Design review of a minibinder against the Salibacterium ribonuclease P protein component

A tyrosine stands out from a strand of the Salibacterium ribonuclease P protein component, within hydrogen-bonding reach of a binder's backbone. Beside it lies a hydrophobic patch, bordered by loops rich in arginine and lysine. Every structure and binding outcome described here was computed, and none was measured.

Target sequence: MKKAYRIKKNHEFSRIFEKGRSSANRQFVIYVMDNSRNDYYRTGLTVSRKMGNAVTRNRIKRLLREVLRDIDSQIEVGRDYIIIARKPVADMDYAQIKKSLKHVMNVAGVLRKRDNHK

Starting binder, 74 residues: SEEERKEFRNRIMKKMGKLVIKLMKLEENGEDDSELFEKIDEFIDKLLDILDNNINSPEVVKEVDETYDEIMSQ

Predicted structure:
């Protein structure tokens, strides 16, 4: 189901990098572009080659997708996101990744407040 | 001011986006083991350190701009 909402093509990445706004912490860089025609969001994930071989990078991407699934209800729709994992992510567990990804998304202002009231 | 600091951060983030695009193009061309690829990757890490430490001295800003221009001319 979620595969239909992934950004994979370089020209789409390029457009988001050029026209979107950006935020960062030590573990992630995130770019956000408005796409208000959609009532869903899309994500593109990239993992630096410094993180390891293809098997390792794919494991990290799967872990990031699991976190995104976990917080899905909190993520603003009508947006395209590119998430860049930095080298420290390779040494982090799920809880550390979730905390840091939520942090950078909160800095970017893309977490819905109704889901954050606890 | 903090407005000047915010503007410098935004300019650095814009430069990083363009650097990542250049990395992706090099990778697409099979040049992801080149000297240029490594230089860009290292420069991105340096830019992130600058952001994390809120460095905006005129000397660092000048060095960032010169390094960026050198890289993007290649």
């Amino acid at each position: 189901m979620k595969k239909a909402y992934r950004i994979k093509k370089n020209h789409e990445f390029s457009r988001i990098f050029e026209k979107g706004r950006s935020s960062a912490n030590r573990q992630f860089v995130i770019y956000v572009m408005d796409n208000s025609r959609n009532d869903y969001y899309r994500t593109g994930l990239t993992v630096s080659r410094k993180m390891g071989n293809a098997v390792t990078r794919n494991r990290i991407k799967r872990l990031l997708r699991e976190v995104l699934r976990d917080i899905d209800s909190q993520i603003e729709v009508g947006r395209d996101y590119i998430i860049i994992a930095r080298k420290p992510v390779a040494d982090m567990d799920y809880a550390q990744i979730k905390k840091s990804l939520k942090h950078v998304m909160n800095v970017a202002g893309v977490l819905r407040k109704r889901d954050n009231h606890k | 001011s903090e407005e000047e600091r915010k503007e410098f951060r935004n300019r650095i983030m814009k430069k990083m986006g363009k650097l990542v695009i250049k990395l992706m193009k090099l990778e697409e061309n099979g040049e992801d083991d080149s000297e240029l690829f490594e230089k860009i990757d290292e420069f991105i890490d340096k830019l992130l350190d600058i952001l994390d430490n809120n460095i905006n001295s005129p000397e660092v800003v000048k060095e960032v701009d010169e390094t960026y221009d050198e890289i993007m001319s290649q």

The binder's first helix hydrogen-bonded to that tyrosine, Tyr31, through the backbone of Met13 and Gly17, while its Val20, Ile21 and Met24 covered the patch around target Phe13 and Phe17. The second helix set Leu48 against target Val29 and Arg86, and turned Asp41, Asp45 and Asp52 toward the basic loops.

Replacing binder Leu48 with Asp was predicted to destabilize the complex severely. The binder could no longer be placed reliably. Although target Arg86 offered an opposite charge, a short carboxylate was probably a poor neighbor for the nonpolar Val29.

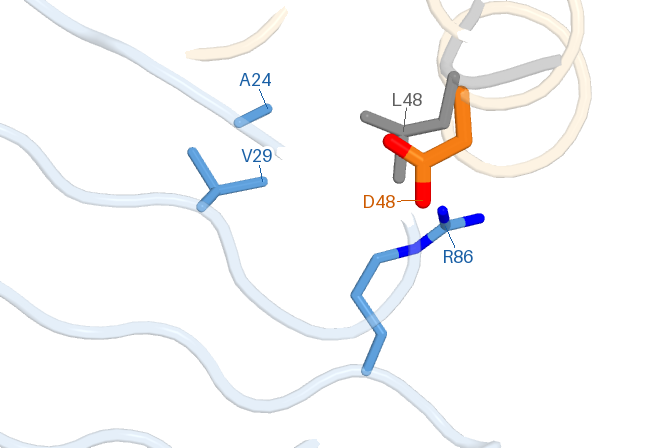
Leu48 to Asp is overlaid on the earlier pose, with the old side chain gray, the new one orange, and target Ala24, Val29 and Arg86 blue. Throughout, dashed lines are the polar contacts of just the one model drawn; only those that persist from model to model count as bonds in the text.

A design combining Met16 to Gln, Asp41 to Met, Glu42 to Leu and Asp52 to Glu was expected to be a much weaker binder. No dependable arrangement emerged. Asp41 and Asp52 had formed salt bridges with target Lys50 and Arg26, so disturbing them may have mattered, but no replacement could be singled out.

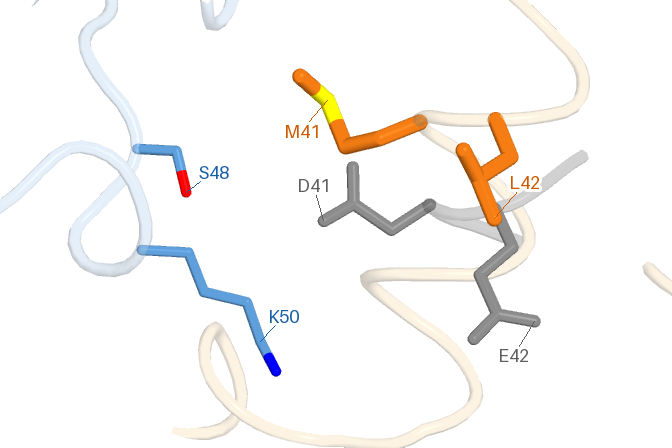
Asp41 to Met and Glu42 to Leu appear beside target Ser48 and Lys50.

Leu48 to Ile left predicted stability essentially unchanged. Isoleucine rested against target Val29 and Arg86 just as leucine had, consistent with their similar size and hydrophobicity. Added contacts elsewhere brought no clear benefit, and leucine stayed.

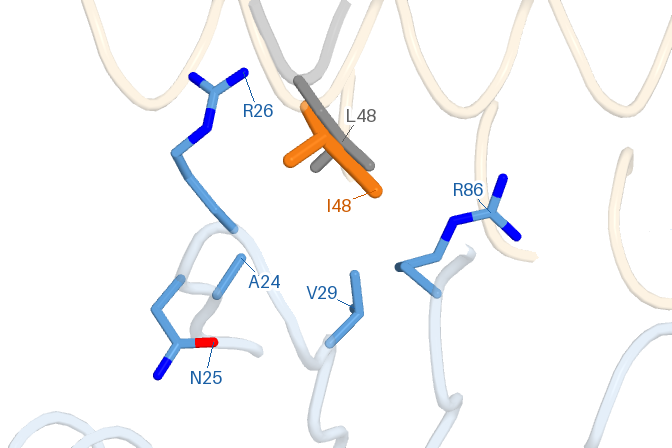
Leu48 to Ile is shown with target Ala24, Asn25, Arg26, Val29 and Arg86.

With Leu48 to Arg, the design was expected to be a far weaker binder. Leucine's packing gave way to an uncertain placement, plausibly because a positive charge suited neither target Val29 nor the like-charged Arg86.

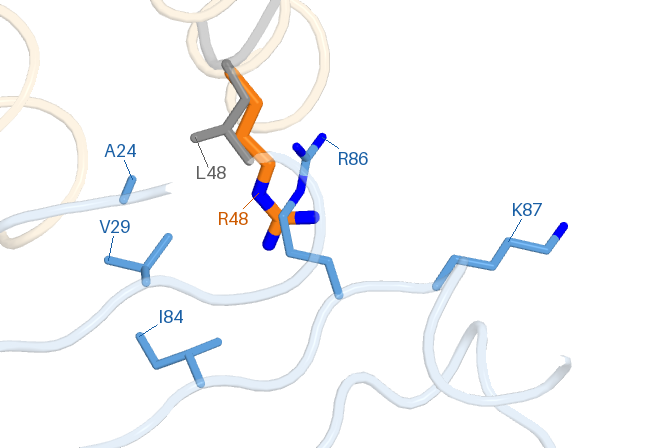
Leu48 to Arg is overlaid on the earlier pose near target Ala24, Val29, Ile84, Arg86 and Lys87.

Gly17 to Gln, in the first helix, was predicted to destabilize the complex greatly. Glycine's backbone had bonded to target Tyr31, whereas the variant found no convincing position. The helix probably passed too close to the target to leave room for glutamine.

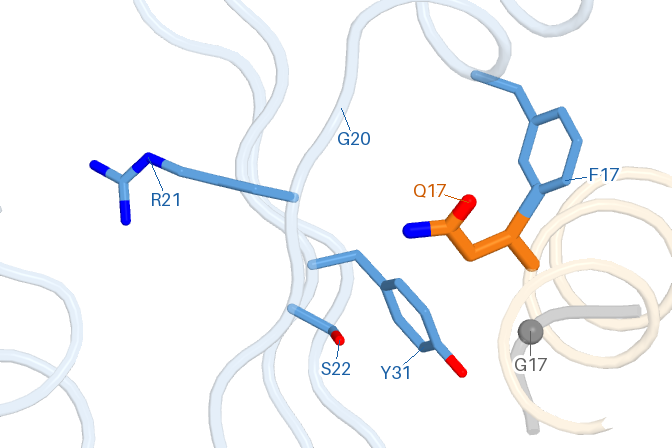
Gly17 to Gln appears with target Phe17, Gly20, Arg21, Ser22 and Tyr31.

Leu48 to Tyr was predicted to stabilize the complex greatly, and this became the best design so far. Tyrosine lay against target Arg86, where a broad ring may suit the flat guanidinium group and its nonpolar stem. New hydrogen bonds also joined binder Lys14 to the backbone of target Glu18, and the backbone of binder Asp52 to target Arg26.

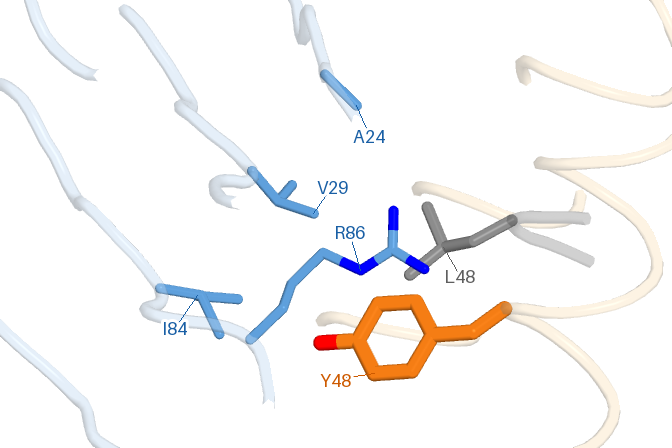
Leu48 to Tyr is shown with target Ala24, Val29, Ile84 and Arg86.

On that background, Lys14 to Arg, Glu27 to Asp, Glu38 to Gln and Glu42 to Tyr were together expected to give a much weaker binder. Arg14 kept the bond to the backbone of target Glu18 but lost the one to Gly20, and Gln38 gave up a salt bridge with target Arg49. Less negative charge facing the basic loops may also have contributed.

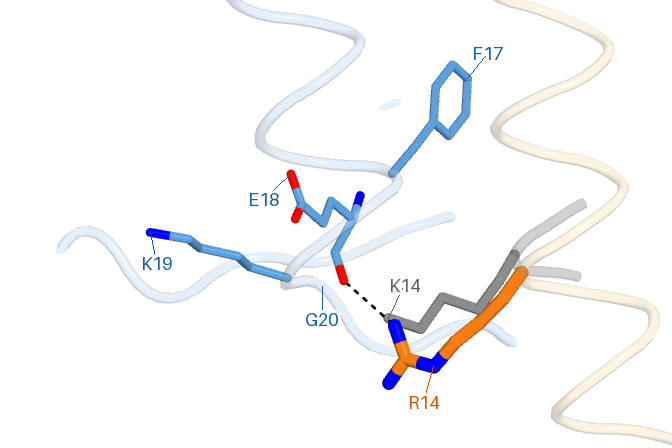
Lys14 to Arg appears beside target Phe17, Glu18, Lys19 and Gly20.

Met13 to Phe was expected to make a stronger binder and was carried forward. The ring retained methionine's contacts with target Ser22 and Val29 and also reached Ala24, while the backbone bond to Tyr31 survived. These small strand residues probably left a shallow surface that a flat ring covered well.

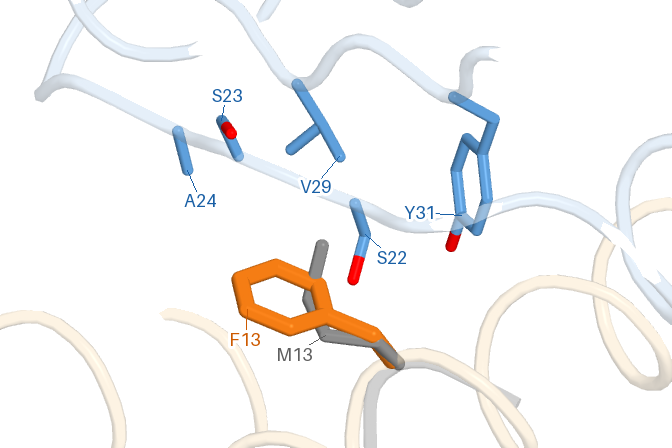
Met13 to Phe is shown with target Ser22, Ser23, Ala24, Val29 and Tyr31.

Next came Phe37 to Gly, Asp41 to Gln, Asp45 to Glu and Asp52 to Ala, a set predicted to destabilize the complex sharply. Binder position 37 lost its contact with target Arg49, positions 41 and 45 left Lys50, and position 52 released Arg26 and Arg86. A new salt bridge from Glu45 to target Arg86 evidently did not compensate, and glycine may also have loosened the helix.

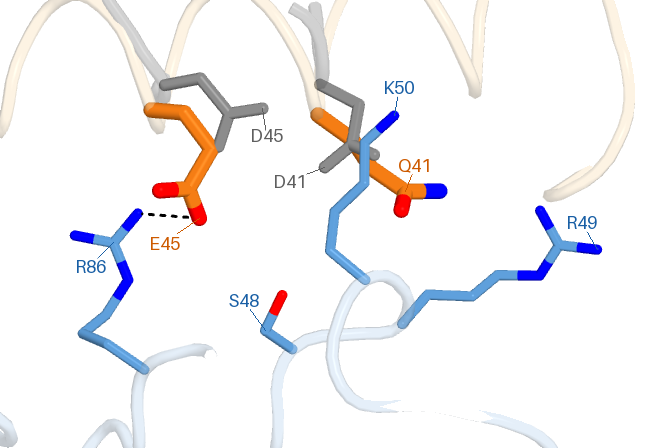
Asp45 to Glu and Asp41 to Gln appear with target Ser48, Arg49, Lys50 and Arg86.

Pairing Met16 to Val with Tyr48 to Trp made little difference to predicted binding, and the pair was not adopted. Tryptophan kept tyrosine's contacts with target Val29 and Arg86 and added Ile84, while binder position 16 remained peripheral. A larger aromatic ring thus seemed to be tolerated.

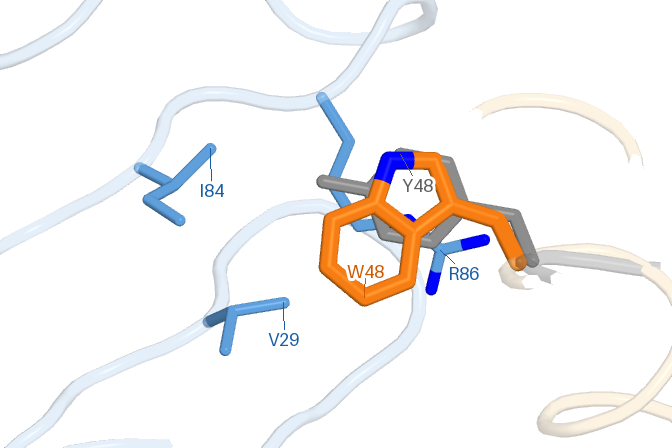
Tyr48 to Trp is shown with target Val29, Ile84 and Arg86.

Met24 to Gln with Phe37 to Ile was expected to bind about as well as the best design so far, which was retained. Glutamine only grazed target Asn10 and Phe13, where methionine had packed, and isoleucine preserved the contact with target Arg49. Binder Asp32 lost its salt bridge to Arg49 while Asp45 gained one to target Lys87, perhaps offsetting the loss.

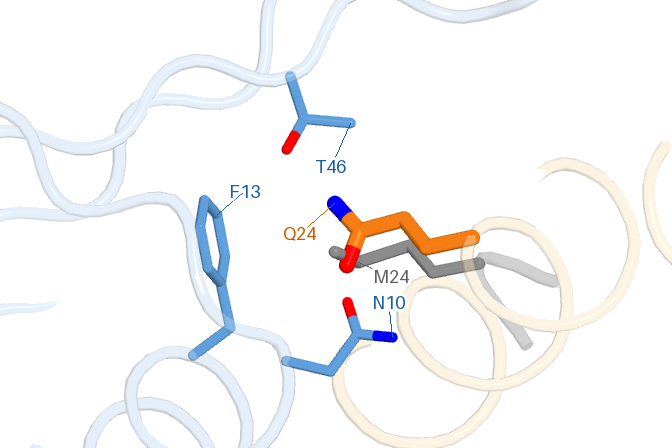
Met24 to Gln appears near target Asn10, Phe13 and Thr46.

On its own, Asp52 to Ala was predicted to destabilize the complex severely. Aspartate had formed salt bridges with target Arg26 and Arg86, and alanine made no lasting contact. This isolated replacement suggested that a carboxylate between those arginines was a major anchor.

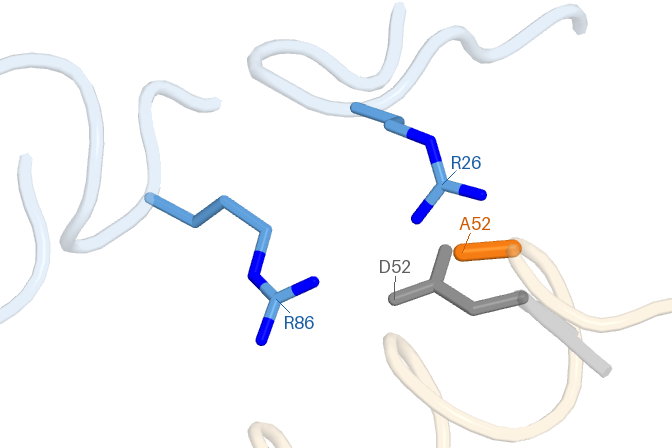
Asp52 to Ala is shown with target Arg26 and Arg86.

Changing binder Phe13 to Glu and Asp45 to Asn was expected to yield a far weaker binder. The bound arrangement became uncertain. One replacement put a charge where the ring had covered target Ala24 and Val29, and the other removed a charge paired with target Lys50. Either could have been responsible.

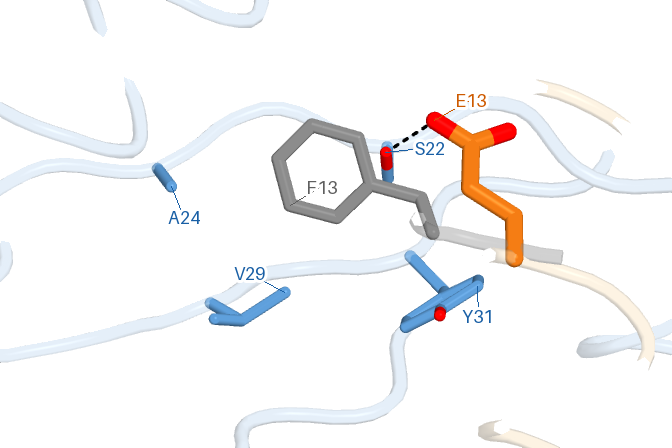
Binder Phe13 to Glu appears with target Ser22, Ala24, Val29 and Tyr31.

Met24 to Tyr together with Tyr48 to Arg was predicted to destabilize the complex heavily. No trustworthy pose remained to compare with the old packing. Arginine at binder position 48, next to target Val29 and Arg86, had already done similar damage alone, so the effect of Tyr24 could not be judged.

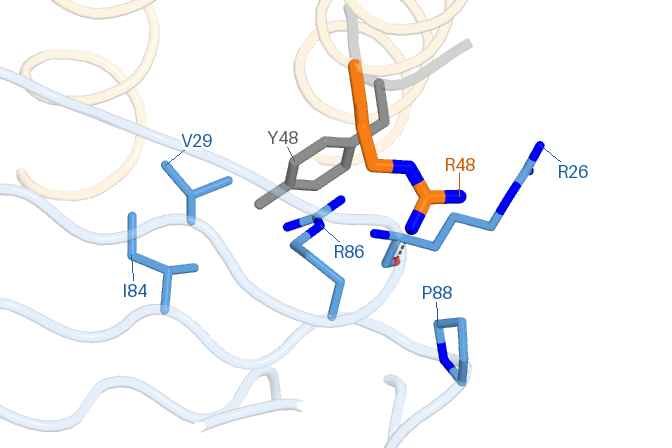
Tyr48 to Arg is shown with target Arg26, Val29, Ile84, Arg86 and Pro88.

The combination of Met16 to Val and Asp41 to Glu was predicted to stabilize the complex, and both were kept. Aspartate had formed a salt bridge with target Lys50. The longer glutamate still lay along that lysine but instead hydrogen-bonded to target Ser48 and the backbone of Arg49. Val16 merely brushed target Tyr31 and Ile84, so better reach into the loop was a plausible explanation, although neither replacement was tested alone.

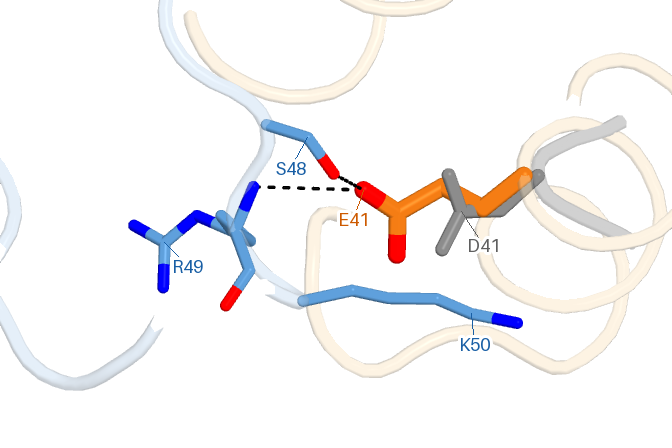
Asp41 to Glu appears beside target Ser48, Arg49 and Lys50.

A design carrying Met24 to Trp and Asp52 to Ala was expected to be a much weaker binder. Tryptophan spread across target Phe13, Phe17 and Thr46, but alanine again gave up the salt bridges to target Arg26 and Arg86, and binder Glu41 lost its bond to Ser48. Any benefit from the larger ring was probably outweighed by the missing aspartate.

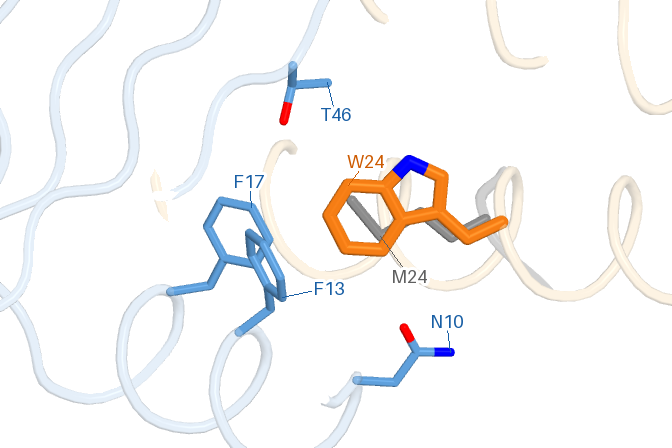
Met24 to Trp is shown with target Asn10, Phe13, Phe17 and Thr46.

Lys18 to Arg, Glu28 to Gln, Asp45 to Glu and Asn53 to Glu were jointly predicted to stabilize the complex, and all were carried forward. Binder Arg18 formed a salt bridge with target Glu18, where lysine had had no regular partner. Gln28 preserved the hydrogen bond to target Asn10, Glu45 lay against target Lys50 and Lys87 without aspartate's salt bridges, and Glu53 skimmed target Arg26. The new arginine pairing may have helped, but its share was not isolated.

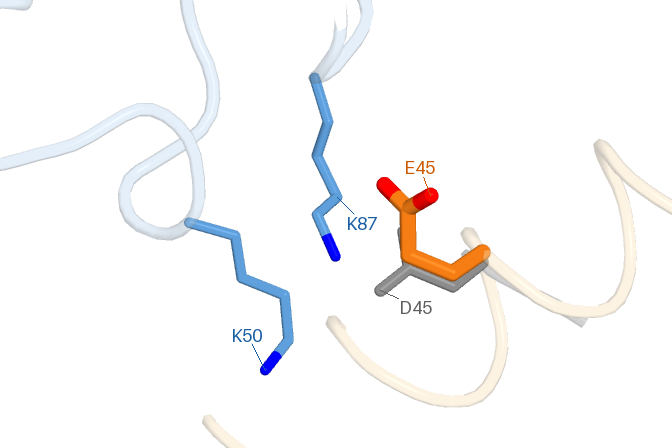
Asp45 to Glu appears with target Lys50 and Lys87.

Glu41 to Gln was predicted neither to stabilize nor to destabilize the complex appreciably, so glutamate stayed. Glutamine kept the packing against target Arg49 and Lys50 but lost the hydrogen bond to Ser48. Neither that bond nor the negative charge therefore seemed essential, and side-chain length may have mattered more.

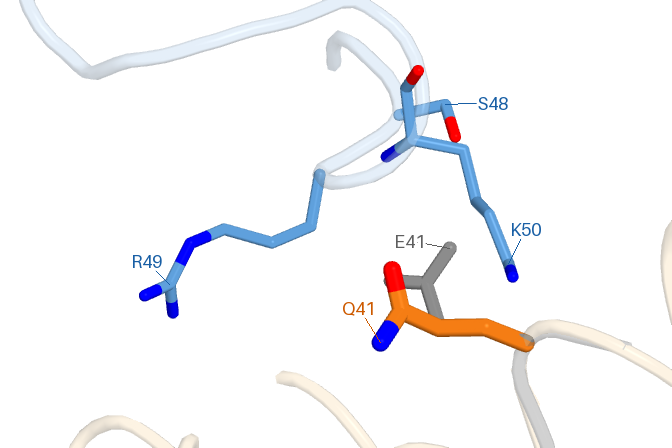
Glu41 to Gln is shown with target Ser48, Arg49 and Lys50.

The best design overall differed from the start by Phe13, Val16, Arg18, Gln28, Glu41, Glu45, Tyr48 and Glu53. It was expected to be a much stronger binder than the starting design, and its interface was modelled with confidence.

Final binder sequence: SEEERKEFRNRIFKKVGRLVIKLMKLEQNGEDDSELFEKIEEFIEKLYDILDENINSPEVVKEVDETYDEIMSQ

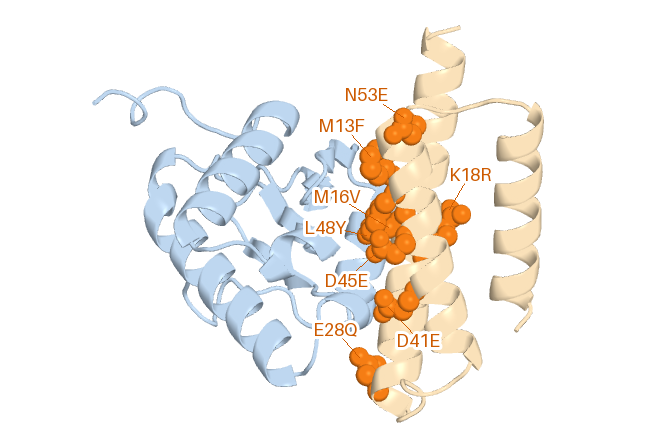
The final complex shows the target in pale blue, the binder in pale orange, and the side chains that differ from the start as orange spheres.

For this target, the predictions favored an aromatic ring at binder position 48 against target Val29 and Arg86, another at position 13 over the strand from Ser22 to Ala24, and aspartate at position 52 between target Arg26 and Arg86. They also favored keeping glycine at position 17 beside target Tyr31. Each of these preferences was supported by a single replacement. The evidence was less direct for glutamate or glutamine at binder position 41 and for arginine at position 18. Hydrophobic binder residues 20 and 21 covered the target's phenylalanines but were never varied, while positions 16, 24 and 37 allowed some latitude. The predictions argued against a charge of either sign at position 48, a bulky side chain at 17 and removal of the carboxylate at 52. More tentatively, they also disfavored a charge at 13 and stripping several acidic residues from the face that met the basic loops.